# Shaping a minibinder against exodeoxyribonuclease III

A phenylalanine in a loop near the end of the target chain sat where the binder's first helix and second strand met. The target was exodeoxyribonuclease III from Clupeocephala, possibly a single domain of it, and its partner was a 64-residue minibinder. All structures and outcomes here were computed, not measured.

Target sequence: MTMTSTLNLLTWNCHGLGHAIKRKEILCALKKEKADIALLQETHLCDAEHAKLRRAWVGQVYFSSFKSNSRGTAILIHKNVPFIIDKNISDPEGRFILITGSLYGQPITILNIYAPNTDTPAFMSKIITLFNEHCVSFGVVAGDFNCTLNPTLDKS

Starting binder: MSEEDKKRFEKVKNYFKDIDYVGPIFLSKSDKNTFAIVFLNKDFKEPPIIIKFKGKNDYELIEE

The binder's first helix covered that residue, target Phe145, along with target Met124 and Ile128. Its second strand made backbone hydrogen bonds with target Gly139, Val141 and Gly143, and its third with target Ser5, Leu7 and Leu9. Each mutant was built on the best design so far, called the parent sequence, and compared with it. Mutations always refer to the binder.

## The helix and the paired strands

The first mutant combined Arg8→Leu in the helix with Tyr21→Phe and Lys32→Gln in loops. Arg8 had hydrogen-bonded to the backbone of target Cys147 and rested against Leu149, while the other two only grazed the target. Against the parent sequence, this mutant was predicted to bind more weakly. Phe21 reached target Phe131 and Cys135, and Leu8 met target Thr148, but a leucine side chain cannot donate a hydrogen bond, which may explain the loss.

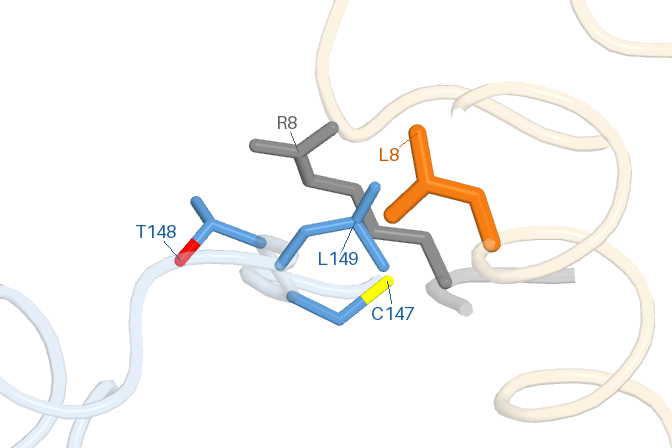
Arg8→Leu near target Cys147, Thr148 and Leu149, with the old side chain gray, the new one orange and target residues blue. Only one of the repeated predictions is pictured each time, with dashes for its possible hydrogen bonds; some don't hold up in repeat predictions, and the text doesn't count them.

Phe39→Asn, Lys52→Glu and Lys56→Arg came next. Phe39, on the second strand, had touched target Phe131, Gly139 and Val141, and the lysines had met target Thr6 and Trp12. With these mutations, predicted affinity stayed about where it was. Asn39 lost target Val141 but kept Phe131, and both strand positions retained their backbone bonds, which perhaps cushioned the change.

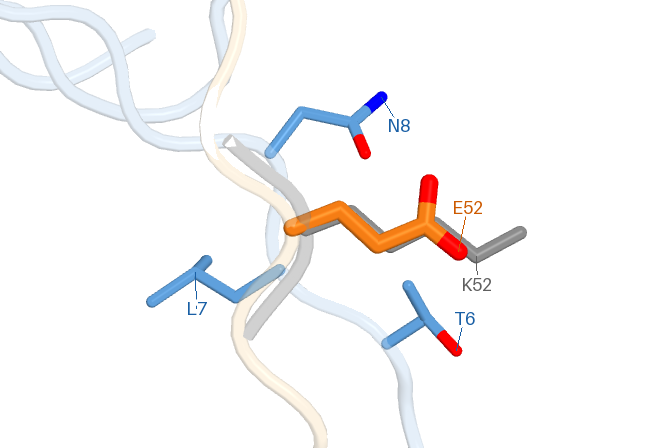
Lys52→Glu beside target Thr6, Leu7 and Asn8.

Another mutant carried Lys32→Arg, Asn33→Glu, Phe39→Gln and Tyr59→Phe. Loop residue Asn33 had bonded to the target backbone at Phe145 and Cys147, whereas Lys32 and Tyr59 were peripheral. When these entered the binder, predicted affinity fell sharply. No reliable binding arrangement emerged. Since an amide had been tolerated at position 39, losing Asn33 was a plausible but unproven cause.

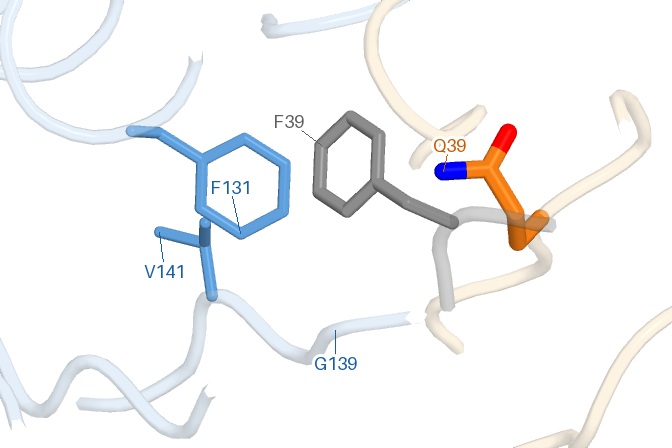
Phe39→Gln with target Phe131, Gly139 and Val141.

Lys11→Tyr, Phe16→Leu, Phe35→Met and Lys52→Arg included two residues that flanked target Phe145: Phe16 from the helix and Phe35 from the second strand. The set greatly weakened predicted binding. The binder could not be placed with confidence, possibly because leucine and methionine lacked the broad, flat surfaces of the rings they replaced.

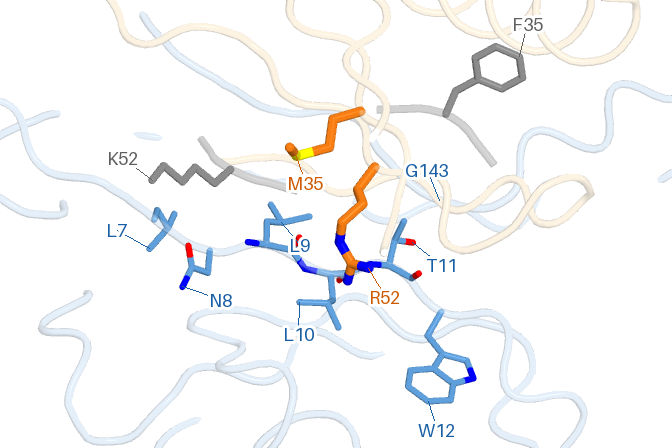
Lys52→Arg and Phe35→Met, overlaid on the parent's pose, with target Leu7, Leu9 and Gly143.

Phe16→Arg and Phe35→Leu altered the same pair, alongside Phe44→Tyr and Pro47→Asp in a loop that skimmed target Ser137 and Phe138. This mutant's computed affinity decreased steeply. Its placement was also uncertain, but a charge among target Met124, Ile128 and Phe145 would probably have been costly to bury.

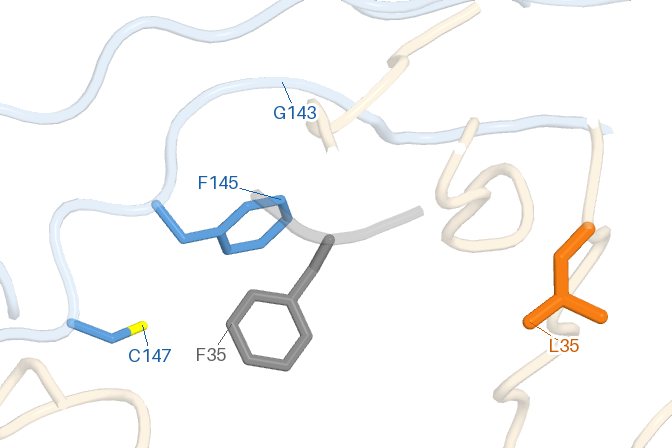
Phe35→Leu, overlaid on the parent's pose, with target Gly143, Phe145 and Cys147.

## The strands and their flanking loops

Arg8→Trp, Lys52→His and Lys54→Tyr replaced side chains that had touched target Cys147 and Leu149, Thr6, and Asn8 and Leu10, respectively. Compared with the parent sequence, the mutant was expected to bind less tightly. His52 gained a hydrogen bond to target Asn8, and Tyr54 bonded to target Thr11 and Glu33, while binder Val12 lost target Phe145. The added bonds apparently did not offset the changed packing.

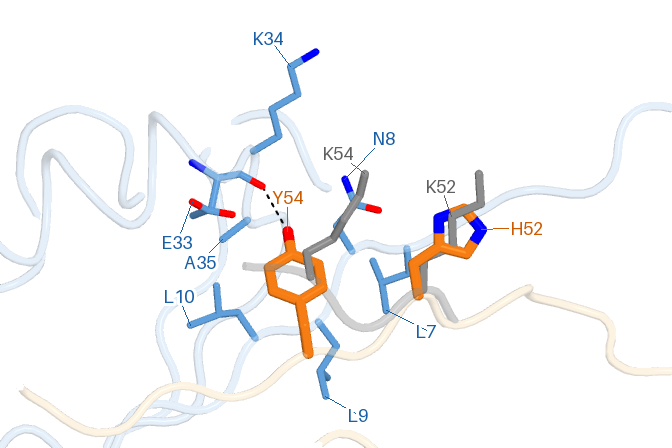
Lys54→Tyr and Lys52→His with target Asn8, Leu9, Leu10 and Glu33.

Asn41→Glu, Ile49→Ala and Lys52→Ile followed. In the loop between the strands, Asn41 had paired with target Ser137, and Ile49 had nestled against target Leu103, Tyr104 and Phe138. With these mutations, modelled affinity fell. Ala49 touched target Ser5 and Leu7 instead, and Glu41 lost its backbone bond. Either could have contributed, as could binder Asp31 approaching the like-charged target Asp144.

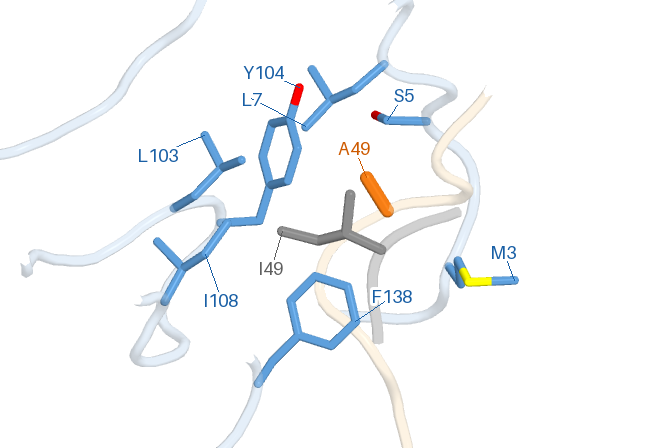
Ile49→Ala among target Leu7, Leu103, Tyr104 and Phe138.

Ala36→Val, Phe39→Leu and Gly55→Asp changed the ring facing target Phe131 and two small residues with only glancing contacts. When they were introduced, predicted affinity roughly held. Val36 met target Ala142, but Leu39 lost target Val141 and binder Ile51 lost target Leu9, so gains and losses may have cancelled. The starting design remained the parent sequence.

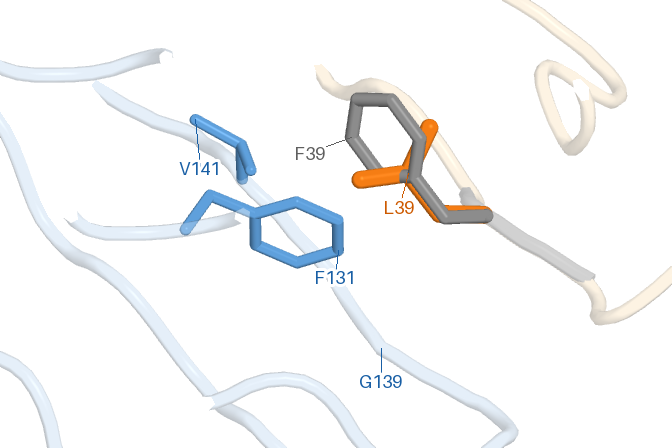
Phe39→Leu with target Phe131, Gly139 and Val141.

Lys11→Ile, Phe39→Tyr and Lys52→Leu added a hydroxyl to that ring and removed lysines near target Thr148 and Thr6. Together they severely weakened predicted binding. No dependable complex was obtained. The hydroxyl may have suited its nonpolar surroundings poorly, but there were no contacts to confirm this.

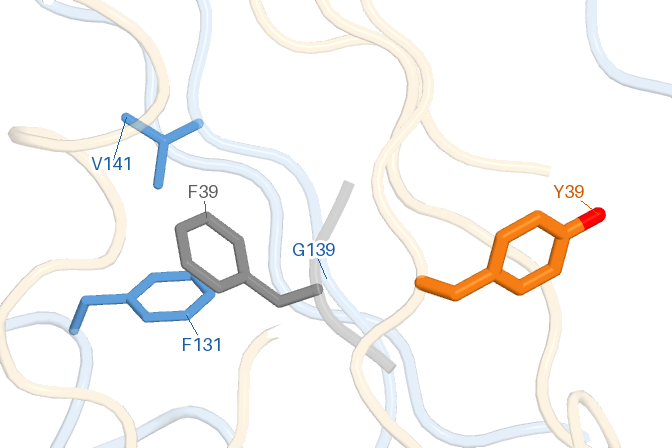
Phe39→Tyr, overlaid on the parent's pose, with target Phe131, Gly139 and Val141.

Val38→Ile, Leu40→Ile, Ile50→Asn and Lys52→Val all lay in strands. The first two positions had leaned on target Phe138, and the others on target Thr4 and Thr6. This mutant's predicted affinity increased, and it became the parent sequence. Both isoleucines kept target Phe138, while Asn50 and Val52 kept only their backbone bonds, so the contacts did not explain the gain. The preference of β-branched side chains for strands may have helped at positions 40 and 52.

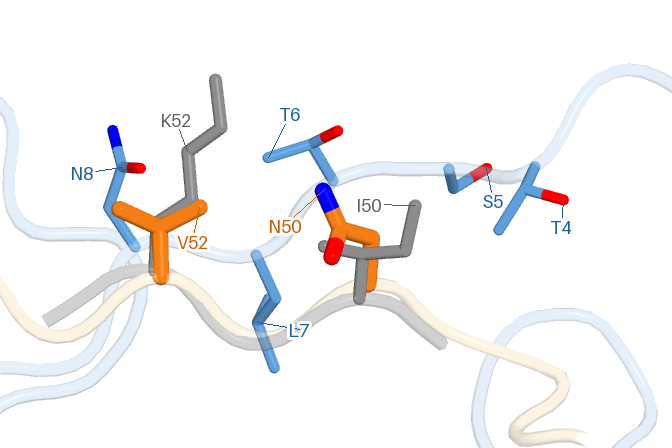
Lys52→Val and Ile50→Asn along target Thr4 to Asn8.

Asn41→Leu, Pro48→Gly, Ile49→Asn and Gly55→Ser all lay in loops. Asn41 had bonded to target Val136 and Ser137, and Pro48 and Ile49 had shared target Phe138. Against the new parent sequence, the mutant was predicted to bind far more weakly. The binder shifted, Gly48 and Asn49 left their patch, and hydrogen bonds to target Cys147 and Leu7 were lost. A more flexible loop without its isoleucine probably positioned the strands less well.

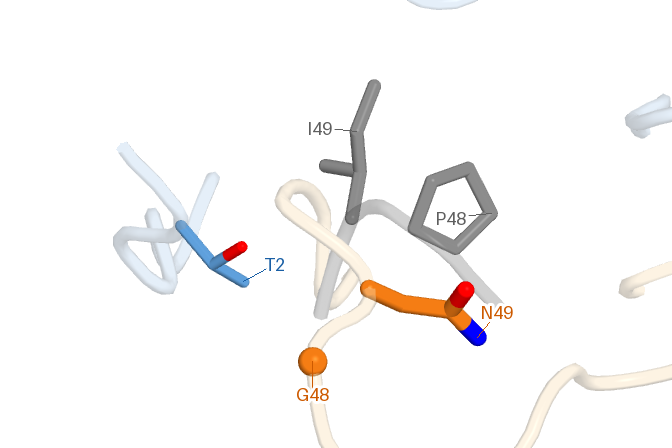
Ile49→Asn and Pro48→Gly near target Thr2, with the parent overlaid on the mutant's pose.

## The hydrophobic faces of the strands and helix

Ala36→Val returned with Phe53→Leu and Asp58→Phe. Phe53, on the third strand, had contacted target Leu9 and Val140, while Asp58, on the fourth, had no steady partner. With these mutations, computed affinity rose, and all three were carried forward. Val36 met target Ala142, Leu53 kept target Leu9, binder Ile38 reached target Val140, and Phe58 brushed target Thr11. Closer strand packing was a likely reason, although Val36 had brought no net gain in different company.

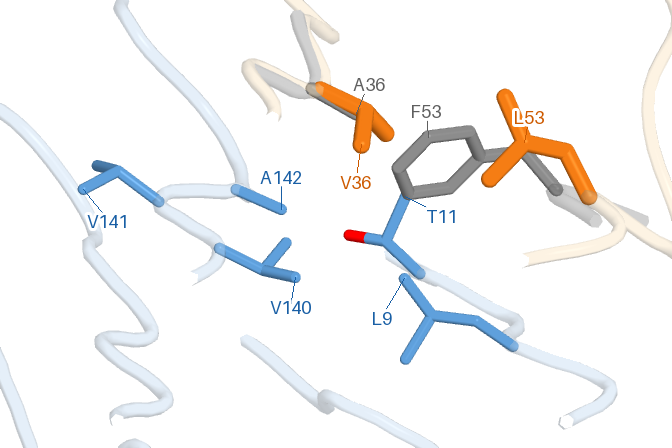
Ala36→Val and Phe53→Leu with target Leu9, Val140 and Ala142.

Ile49→Pro, Ile51→Leu and Val52→Tyr came next. Ile49 had lain against target Leu103 and Tyr104, Ile51 among target Leu7, Leu9, Phe138 and Val140, and Val52 on target Thr6. Once these were in the binder, predicted affinity dropped sharply. Pro49 left its patch, Leu51 kept only target Leu7 and Phe138, and Tyr52 lost the backbone bond to target Leu9. The third strand had probably loosened.

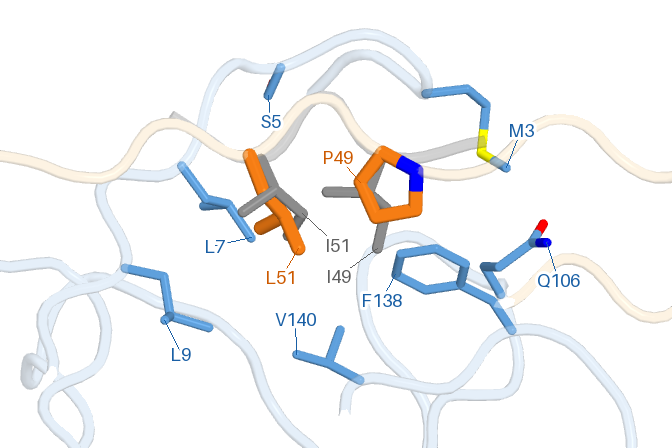
Ile51→Leu and Ile49→Pro with target Leu7, Leu9, Phe138 and Val140.

Val36→Ala, Ile37→Val and Phe39→Asp shortened second-strand side chains that had touched target Ala142, Phe145 and Phe131, respectively. The combination weakened predicted binding. Backbone pairing survived while those contacts faded, suggesting that the strand also needed nonpolar bulk.

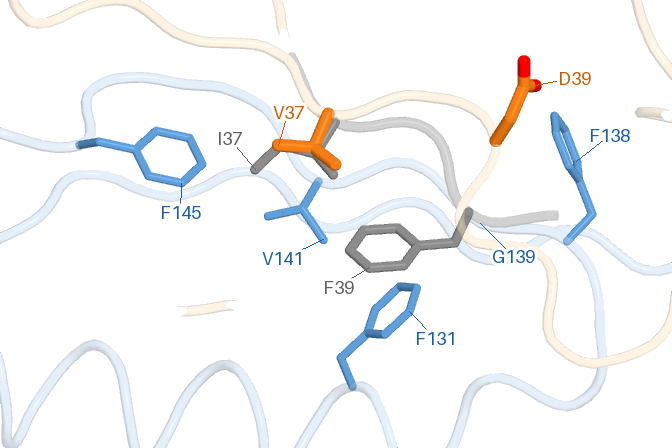
Phe39→Asp and Ile37→Val with target Phe131, Phe138, Val141 and Phe145.

Phe35→Tyr, Phe39→Ser and Asn41→Arg changed residues that had rested on target Phe145, Phe131 and Ser137. The mutant's expected affinity decreased. Tyr35 kept its contacts and Arg41 added a bond to target Val136, but Ser39 lost target Val141. Asn39 had lost it too without evident penalty, so the cause was unclear; the hydroxyl near target Phe145 was one candidate.

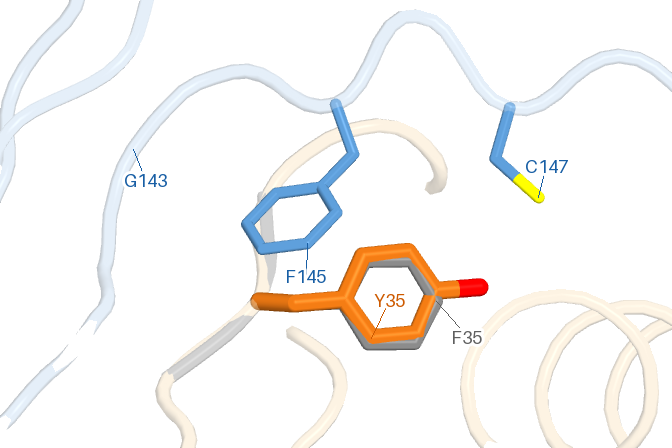
Phe35→Tyr with target Gly143, Phe145 and Cys147.

Glu3→Lys, Phe16→Arg and Ile19→Val altered the helix and the loop after it. Glu3 had no stable contact, whereas Phe16 and Ile19 had both covered target Ile128. Relative to the parent sequence, predicted binding was far weaker. As with the earlier Arg16 mutant, no trustworthy placement emerged, consistent with a patch that disfavored charge.

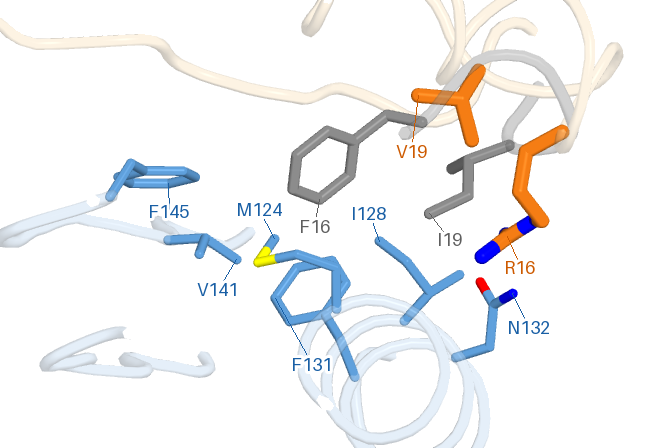
Phe16→Arg and Ile19→Val, overlaid on the parent's pose, with target Met124, Ile128, Asn132 and Phe145.

## The whole interface

The best design carried Ala36→Val, Val38→Ile, Leu40→Ile, Ile50→Asn, Lys52→Val, Phe53→Leu and Asp58→Phe. It was predicted to bind far better than the starting design, through a confidently modelled interface.

Final binder: MSEEDKKRFEKVKNYFKDIDYVGPIFLSKSDKNTFVIIFINKDFKEPPINIVLKGKNFYELIEE

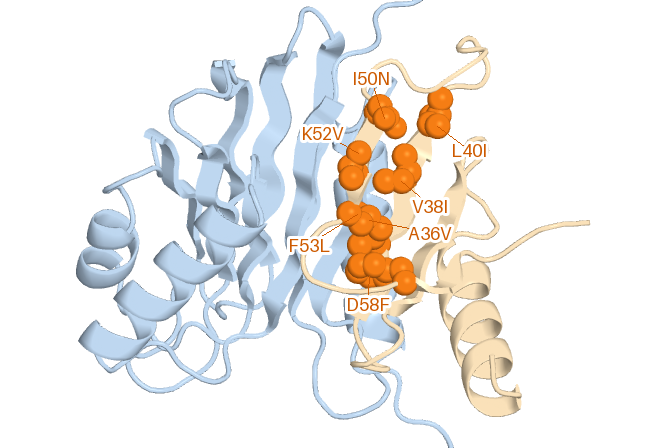
The final complex, with the target pale blue, the binder pale orange and side chains that differ from the start as orange spheres.

The predictions favored a binder that paired two strands with the target backbone and lined them with nonpolar, often β-branched side chains: Val36, Ile37, Ile38, Ile40, Ile51, Val52 and Leu53. They also favored keeping binder Phe16 and Phe35 around target Phe145, Ile49 against target Leu103, Tyr104 and Phe138, and the polar Arg8, Asn33 and Asn41 beside the target's loops. Binder position 39 tolerated leucine or asparagine, although phenylalanine made fuller contact.

The changes to avoid, by these predictions, were charge or a smaller side chain at binder position 16, alanine, asparagine or proline at 49, and thinning of the second strand. Because every mutant carried several mutations, these preferences remained inferences from combinations.